The binder covers a stretch of strands and loops on the glucose-specific EIIA component of the Buchnera aphidicola PTS system, a surface where many lysines lie among polar and hydrophobic side chains.

The target's sequence is MNIKKQCILSPITGIVQNIYNIKNTVISQKKIIIHSNKKIIVSPCNGKIKNYSSKKIEFLIQSEYGAKILIKNKLFKKKHQKYTVVSMNKEFVSTCTGKILFVIHNANSNNEPIHILTTIKITCKKEISDPKKKLYKTQAGLTILAYI

The starting design, a helical minibinder of 92 residues, is MKMSFKEFFKNLKKYIKELKKLKKKPLSKISIKELQKLMKAVLDLEEFFEENTDKIEKKIGEKGYNKIDRKFDKMLDDFAKLEQQVQKAKKQ

Here is the predicted structure of the unmutated complex.
């Protein structure tokens, strides 16, 4: 009989640059940094949005199994590049795995990509289990980052 | 648990000082319970910070916001390392 755990999925398609773990008797925390040139950021889990910032391109989600997932995005663009952020969400609404949280539109016609550094910080009183395979590349809404 | 922004900044300064004091103590004199209590308090502050990011940035600017964000990361790392050192020292 399999014990179901909540999967925390990648919010963005990209390449994993760093993984940091902190564990002590009070909490477990996992921080994953992903470099991407993609435009779509999705919800990593089922839960409720506790904080939302279009300015920072940032969400805090309280998951169904007691984890908090902070998703932060930093854009790296050339001075002439312009972008808009489209969000379909706000504070205190429910979200589900794979739901689109942000779309970043490059306003320039030259199609030069804007690079994104996405930080996913998972905080939980329970142990955070690693996926079986080492993380190297991610697909938004598909790649498992952690089990809770 | 609600907290004012004034209380947030006051408590952050207080807990930074308390962690510095703990780090100066001999490992044999550090209570695991005291360390865990302080860590729980810092986690409550981090939760408030993460729930109020735009409002906090408006009050202290982008540079101030980033300093506090990094400070939380540093403090949590310090707690984990110190707890490990204390546990190792008490088992020897």
């Amino acid at each position: 009989m399999n014990i179901k755990k909540q999967c925390i999925l990648s919010p963005i398609t990209g390449i994993v640059q760093n993984i940091y773990n902190i564990k002590n008797t009070v909490i477990s925390q996992k921080k994953i940094i992903i470099h991407s040139n993609k435009k779509i950021i999705v919800s990593p889990c089922n839960g409720k949005i506790k904080n939302y910032s279009s300015k920072k391109i940032e969400f805090l989600i309280q998951s169904e199994y007691g984890a908090k997932i902070l998703i932060k995005n930093k854009l790296f663009k050339k001075k002439h590049q312009k972008y808009t952020v489209v969000s379909m969400n706000k504070e205190f609404v429910s979200t589900c795995t794979g739901k689109i949280l942000f779309v970043i539109h490059n306003a320039n016609s030259n199609n030069e990509p804007i690079h994104i550094l996405t930080t996913i910080k998972i905080t939980c009183k329970k142990e955070i289990s690693d996926p079986k395979k080492k993380l190297y590349k991610t697909q938004a809404g598909l790649t498992i980052l952690a089990y809770i | 648990m609600k907290m004012s922004f004034k209380e947030f900044f006051k408590n952050l300064k207080k807990y930074i000082k308390e962690l510095k004091k703990l780090k100066k103590k001999p490992l044999s004199k550090i209570s695991i319970k005291e360390l865990q209590k302080l860590m729980k308090a810092v986690l409550d502050l981090e939760e408030f910070f993460e729930e109020n990011t735009d409002k906090i940035e408006k009050k202290i600017g982008e540079k101030g916001y980033n300093k506090i964000d990094r400070k939380f990361d540093k403090m949590l790392d310090d707690f984990a390392k110190l707890e490990q050192q204390v546990q190792k020292a008490k088992k020897q």

Every structure and outcome here is computed rather than measured. Each trial changes the template, the best binder so far.

## Trial 1: Positions 51 and 57

On binder helix 2, Glu51 grazes target Lys50, Asn51 and Leu60, while Glu57 forms salt bridges with target Lys55 and Lys56. Is predicted binding weaker or stronger with Glu51→Asn + Glu57→Trp? Far weaker. No reliable pose emerges, so contacts cannot tell us which change is responsible.

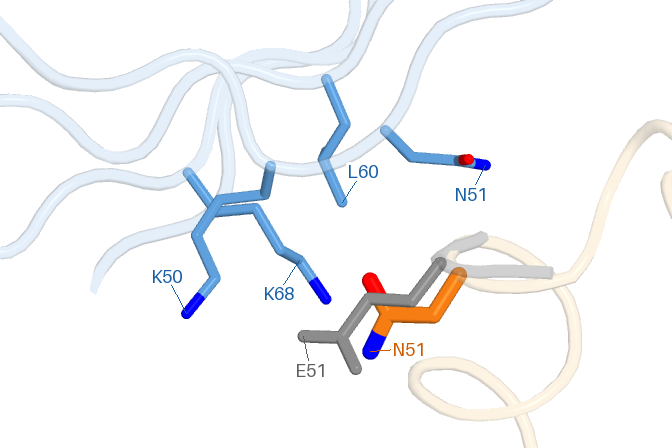
Glu51→Asn beside target Lys50, Asn51, Leu60 and Lys68, with the old side chain gray, the new orange and the target's residues blue. Each close-up shows one of several predicted models, with close polar atoms joined by dashes; the description keeps to bonds found in a majority of the models.

## Trial 2: Positions 57 and 87

Glu57 pairs with those two lysines, and Gln87, on helix 3, brushes target Thr25. May I ask whether Glu57→Asp + Gln87→Lys reduces the predicted hold? No, it is essentially unaffected, and the template stays. Aspartate keeps both salt bridges, which probably makes up for its shorter reach, and Lys87 remains peripheral.

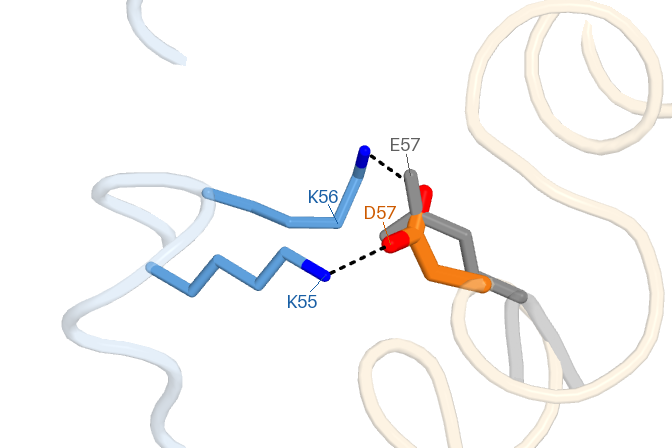
Glu57→Asp beside target Lys55 and Lys56.

## Trial 3: Positions 57 and 69

Like Glu57, Asp69 on helix 3 pairs with a target lysine, here Lys72. Tighter or looser modelled binding after Glu57→Trp + Asp69→Gln? Much looser. The binder again lacks a dependable placement. Tryptophan is common to both failures, so its bulk is a suspect.

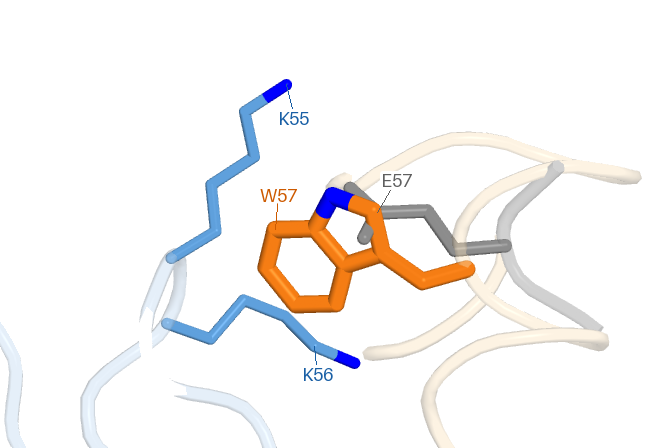
Glu57→Trp beside target Lys55 and Lys56.

## Trial 4: Positions 36 and 54

On helix 2, Gln36 hydrogen-bonds to target Thr25 and rests on Val26, while Asp54 hydrogen-bonds to target Ser53. Weaker or stronger in prediction: the binder with Gln36→Ser + Asp54→Tyr? Far weaker. Without a trustworthy pose, neither change can be singled out.

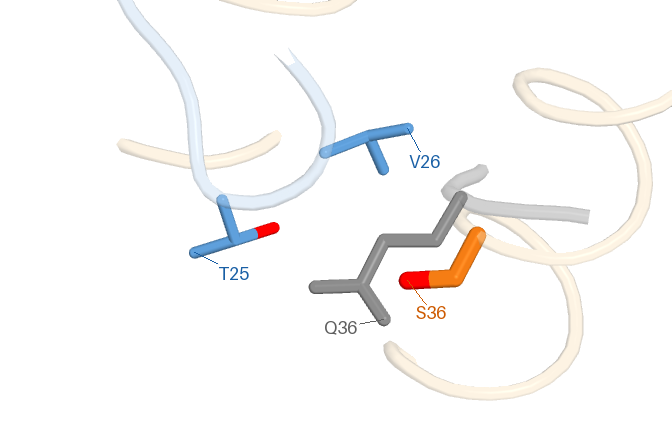
Gln36→Ser beside target Thr25 and Val26.

## Trial 5: Positions 51 and 83

Glu51 hardly meets the target, but Glu83, on helix 3, hydrogen-bonds to the side chain and backbone of target Thr25. Does Glu51→Gln + Glu83→Met reduce the computed hold? Yes, greatly. No convincing complex forms, perhaps because methionine cannot replace those hydrogen bonds.

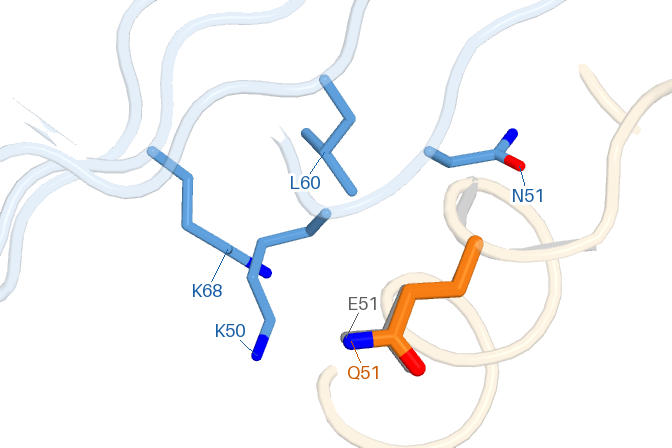
Glu51→Gln beside target Lys50, Asn51, Leu60 and Lys68.

## Trial 6: Positions 79 and 80

On helix 3, Phe79 has no lasting target contact, and Ala80 skims target Ile22, Lys23 and Asn24. Tighter or looser predicted binding after Phe79→Val + Ala80→Val? Neither, really, so the template stays. Val80 settles against target Ile22, while Glu83 trades some contact with target Thr25 for a hydrogen bond to Asn24. Gains and losses may cancel.

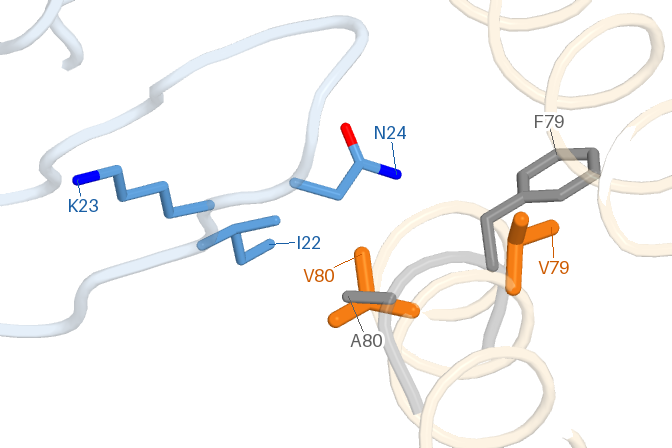
Phe79→Val + Ala80→Val, with target Ile22, Lys23 and Asn24.

## Trial 7: Positions 47 and 54

On helix 2, Glu47 just reaches target Lys68, and Asp54 bonds to target Ser53. Should we expect weaker or stronger binding with Glu47→Ala + Asp54→Asn? Far weaker. The contacts persist and so do not explain it, though losing two negative charges near so many lysines might.

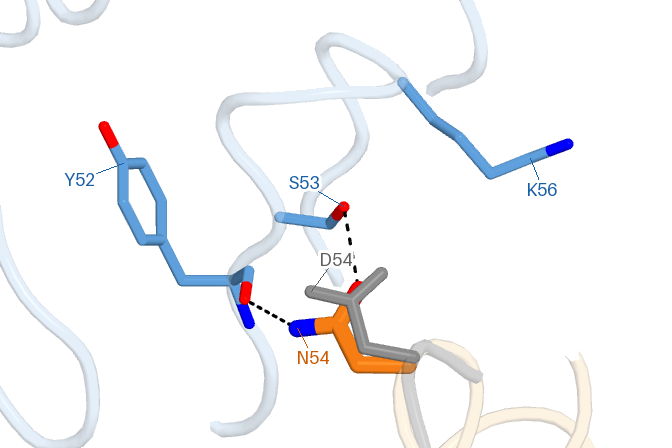
Asp54→Asn beside target Tyr52, Ser53 and Lys56.

## Trial 8: Positions 50 and 52

On helix 2, Glu50 lies against target Leu70, pairs with Lys121 and makes a backbone hydrogen bond with Asn51, which binder Asn52 grazes. Does Glu50→Asn + Asn52→Ser reduce the predicted hold? Yes, it does. Asn50 keeps only the backbone bond, and Ser52 stays marginal. A new hydrogen bond from binder Tyr65 to target Lys72 apparently cannot compensate.

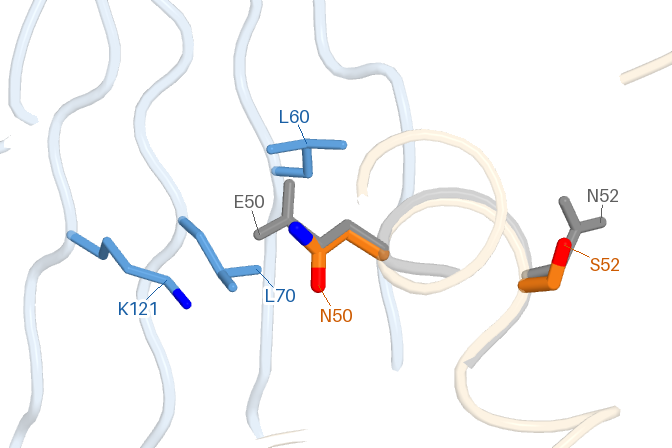
Glu50→Asn + Asn52→Ser, with target Leu60, Leu70 and Lys121.

## Trial 9: Positions 43 and 50

Leu43, on helix 2, rests on target Ile27, while Glu50 spans target Leu70 and Lys121. Tighter or looser computed binding after Leu43→Tyr + Glu50→Tyr? Tighter, and this becomes the template. The tyrosines retain the Ile27 and Leu70 contacts, although position 50 loses its salt bridge and binder Lys40 leaves target Val26. Either ring may cover its hydrophobic patch better.

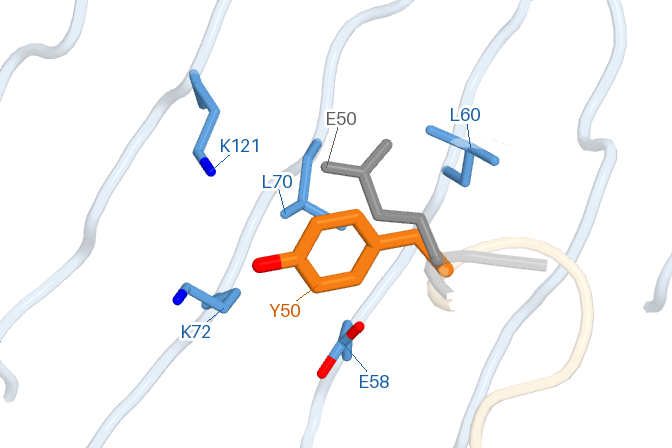
Glu50→Tyr among target Glu58, Leu60, Leu70, Lys72 and Lys121.

## Trial 10: Positions 33 and 47

Glu47 now forms a salt bridge with target Lys68, while Lys33, earlier on helix 2, has no steady partner. Is predicted binding weaker or stronger with Lys33→Asp + Glu47→Met? Weaker. Methionine leans on Lys68 without pairing with its charge, but the cost could equally come from position 33.

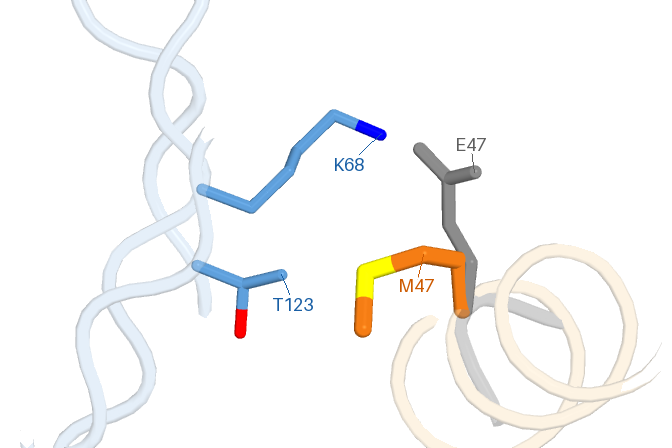
Glu47→Met beside target Lys68 and Thr123.

## Trial 11: Positions 57 and 83

Glu57 holds target Lys55 and Lys56, and Glu83 holds target Asn24 and Thr25. If I may ask, does Glu57→Phe + Glu83→Gly reduce the modelled hold? Yes, severely. No credible pose remains. A large ring at 57 and the loss of Glu83 have each accompanied earlier failures, so either could be responsible.

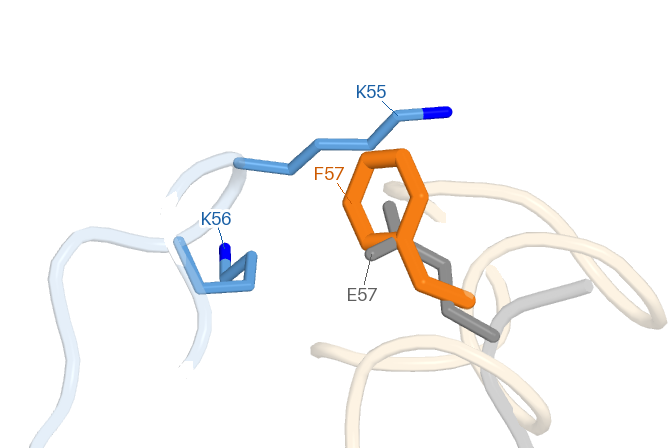
Glu57→Phe beside target Lys55 and Lys56.

## Trial 12: Positions 50 and 69

Tyr50 covers target Leu70, and Asp69 pairs with target Lys72. Tighter or looser predicted binding after Tyr50→Phe + Asp69→Ala? Much looser. Phe50 touches both Leu70 and Lys72, but the salt bridge disappears and binder Met39 slips off target Val26. The missing charge, the missing hydroxyl or both may matter.

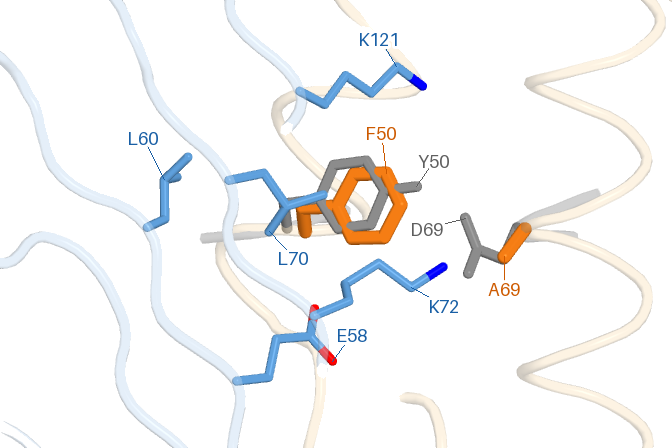
Tyr50→Phe + Asp69→Ala among target Glu58, Leu60, Leu70, Lys72 and Lys121.

## Trial 13: Positions 57 and 58

Glu57 pairs with target Lys55 and Lys56, while neighbouring binder Lys58 makes no sustained contact. Weaker or stronger in prediction: the binder with Glu57→Val + Lys58→Asp? Stronger, and both changes are kept. Val57 nestles against both lysines, Asp58 takes over the Lys55 salt bridge, and Tyr50 gains a hydrogen bond to target Lys121. Compact packing beside a relocated charge seems to suit this loop.

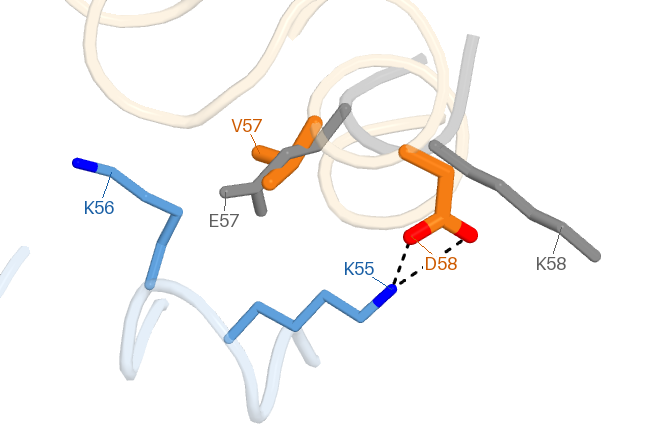
Glu57→Val + Lys58→Asp beside target Lys55 and Lys56.

## Trial 14: Positions 62 and 77

On helix 3, Glu62 lies against target Lys56 in a salt bridge, and Asp77 brushes target Ile22. Does Glu62→Asp + Asp77→Val reduce the computed hold? No, it becomes firmer, giving a new template. Asp62 keeps the salt bridge and Val77 still scarcely reaches Ile22, so these contacts leave the gain unexplained.

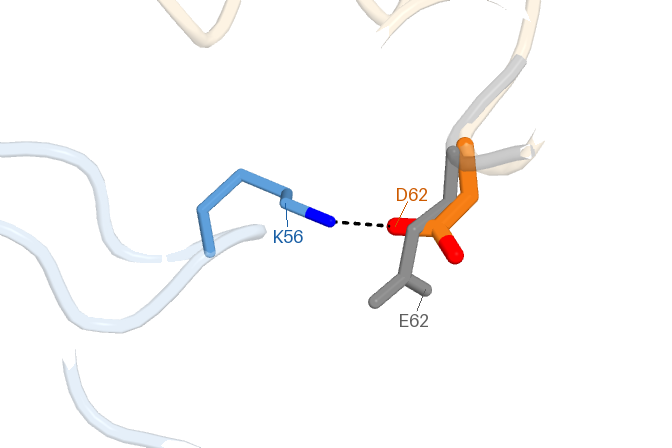
Glu62→Asp beside target Lys56.

## Trial 15: Positions 47 and 76

Glu47 pairs with target Lys68, and Leu76, on helix 3, sits on target Ile22, Ile27 and Gln29. Tighter or looser modelled binding after Glu47→Met + Leu76→Asn? Neither, really, and the template stands. Met47 rests on Lys68 while Asn76 largely withdraws. Binder Val77 now meets Ile22, possibly compensating.

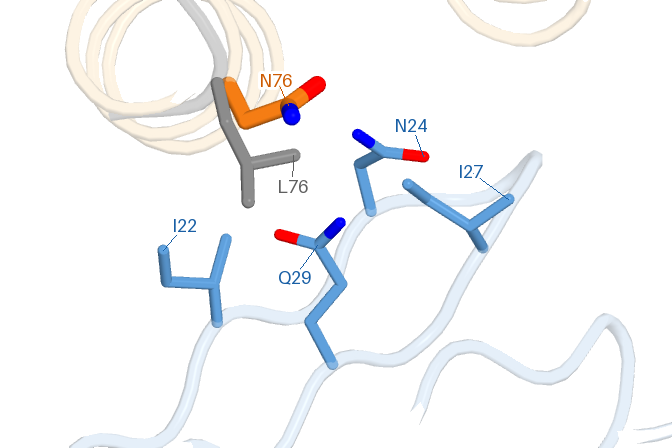
Leu76→Asn beside target Ile22, Asn24, Ile27 and Gln29.

## Trial 16: Positions 30 and 47

Ile30, in a binder loop, has no regular target contact, while Glu47 has its bridge to target Lys68. Is predicted binding weaker or stronger with Ile30→Val + Glu47→Met? Neither, so nothing is kept. Packing against Lys68 again appears to substitute for the bridge, which casts suspicion on Lys33→Asp in trial 10, although that template differs.

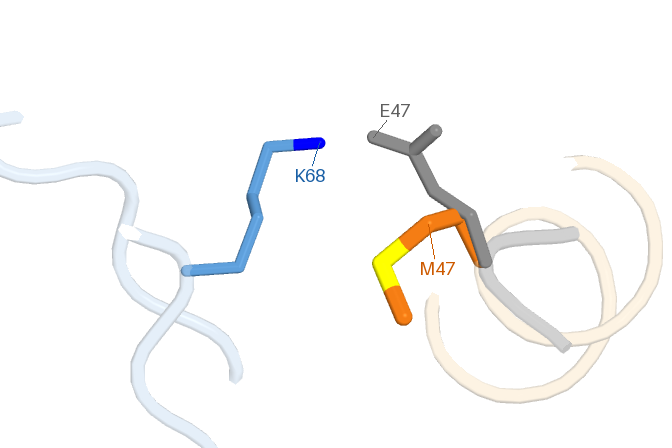
Glu47→Met beside target Lys68.

## Trial 17: Positions 53 and 76

Thr53, on helix 2, hydrogen-bonds to target Asn51 and touches Ser53 and Lys56, while Leu76 covers target Ile22, Ile27 and Gln29. Does Thr53→Asn + Leu76→Ile reduce the expected hold? Yes, it is reduced. Asn53 gains a bond to target Glu58 but leaves Lys56, and Ile76 retains only target Ile22. Since position 76 tolerates asparagine, position 53 is the likelier cause.

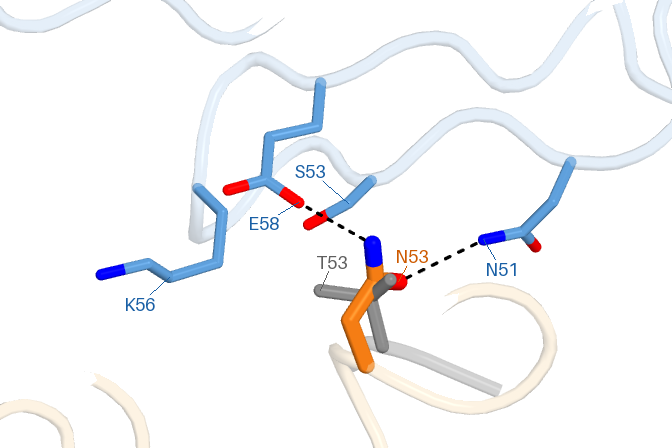
Thr53→Asn among target Asn51, Ser53, Lys56 and Glu58.

## Trial 18: Positions 30 and 76

Ile30 lacks a steady partner, and Leu76 occupies that same patch. Tighter or looser predicted binding after Ile30→Val + Leu76→Asn? Neither, really, and the template is unchanged. Asn76 only skims target Ile22 and Gln29, while binder Glu51 gains a salt bridge with target Lys68. Leucine's packing seems dispensable.

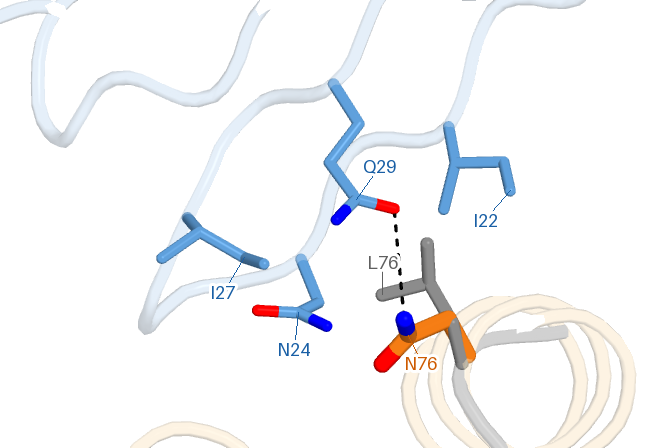
Leu76→Asn beside target Ile22, Asn24, Ile27 and Gln29.

## What does this target want?

The best design comes from trial 14 and is predicted to bind far better than the start, with a confidently modelled interface. It carries Leu43→Tyr + Glu50→Tyr + Glu57→Val + Lys58→Asp + Glu62→Asp + Asp77→Val.

Its sequence is MKMSFKEFFKNLKKYIKELKKLKKKPLSKISIKELQKLMKAVYDLEEFFYENTDKIVDKIGDKGYNKIDRKFDKMLVDFAKLEQQVQKAKKQ

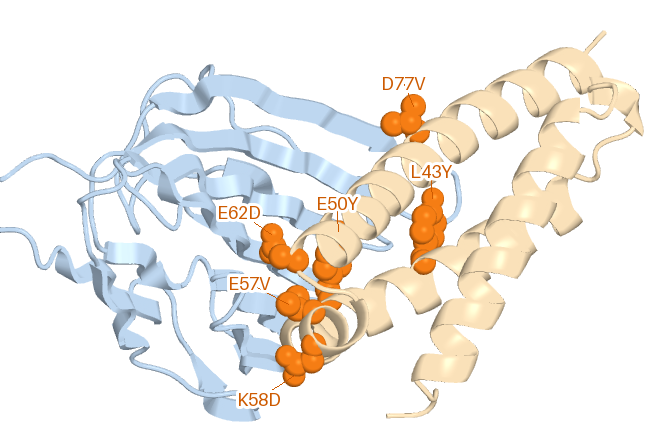
The final complex, with the target pale blue, the binder pale orange and the changed side chains as orange spheres.

The predictions favor acidic binder residues facing the target's lysines: Asp58 at Lys55, Asp62 at Lys56, Asp69 at Lys72, Glu46 at Lys121, and Asp73 at Lys31 and Lys121. They also favor tyrosines at binder positions 43 and 50, which cover target Ile27 and Leu70 while offering hydrogen bonds, and a compact valine at 57 alongside Asp58. Binder Gln36 and Glu83 supply hydrogen bonds to target Thr25, as Thr53 and Asp54 do to target Asn51 and Ser53. Binder positions 47 and 76 appear more forgiving.

Because the changes come in pairs, individual blame remains an inference. Still, the predictions argue against large aromatic rings at binder position 57, asparagine at 50 or 53, and removing the acids at 54, 69 or 83.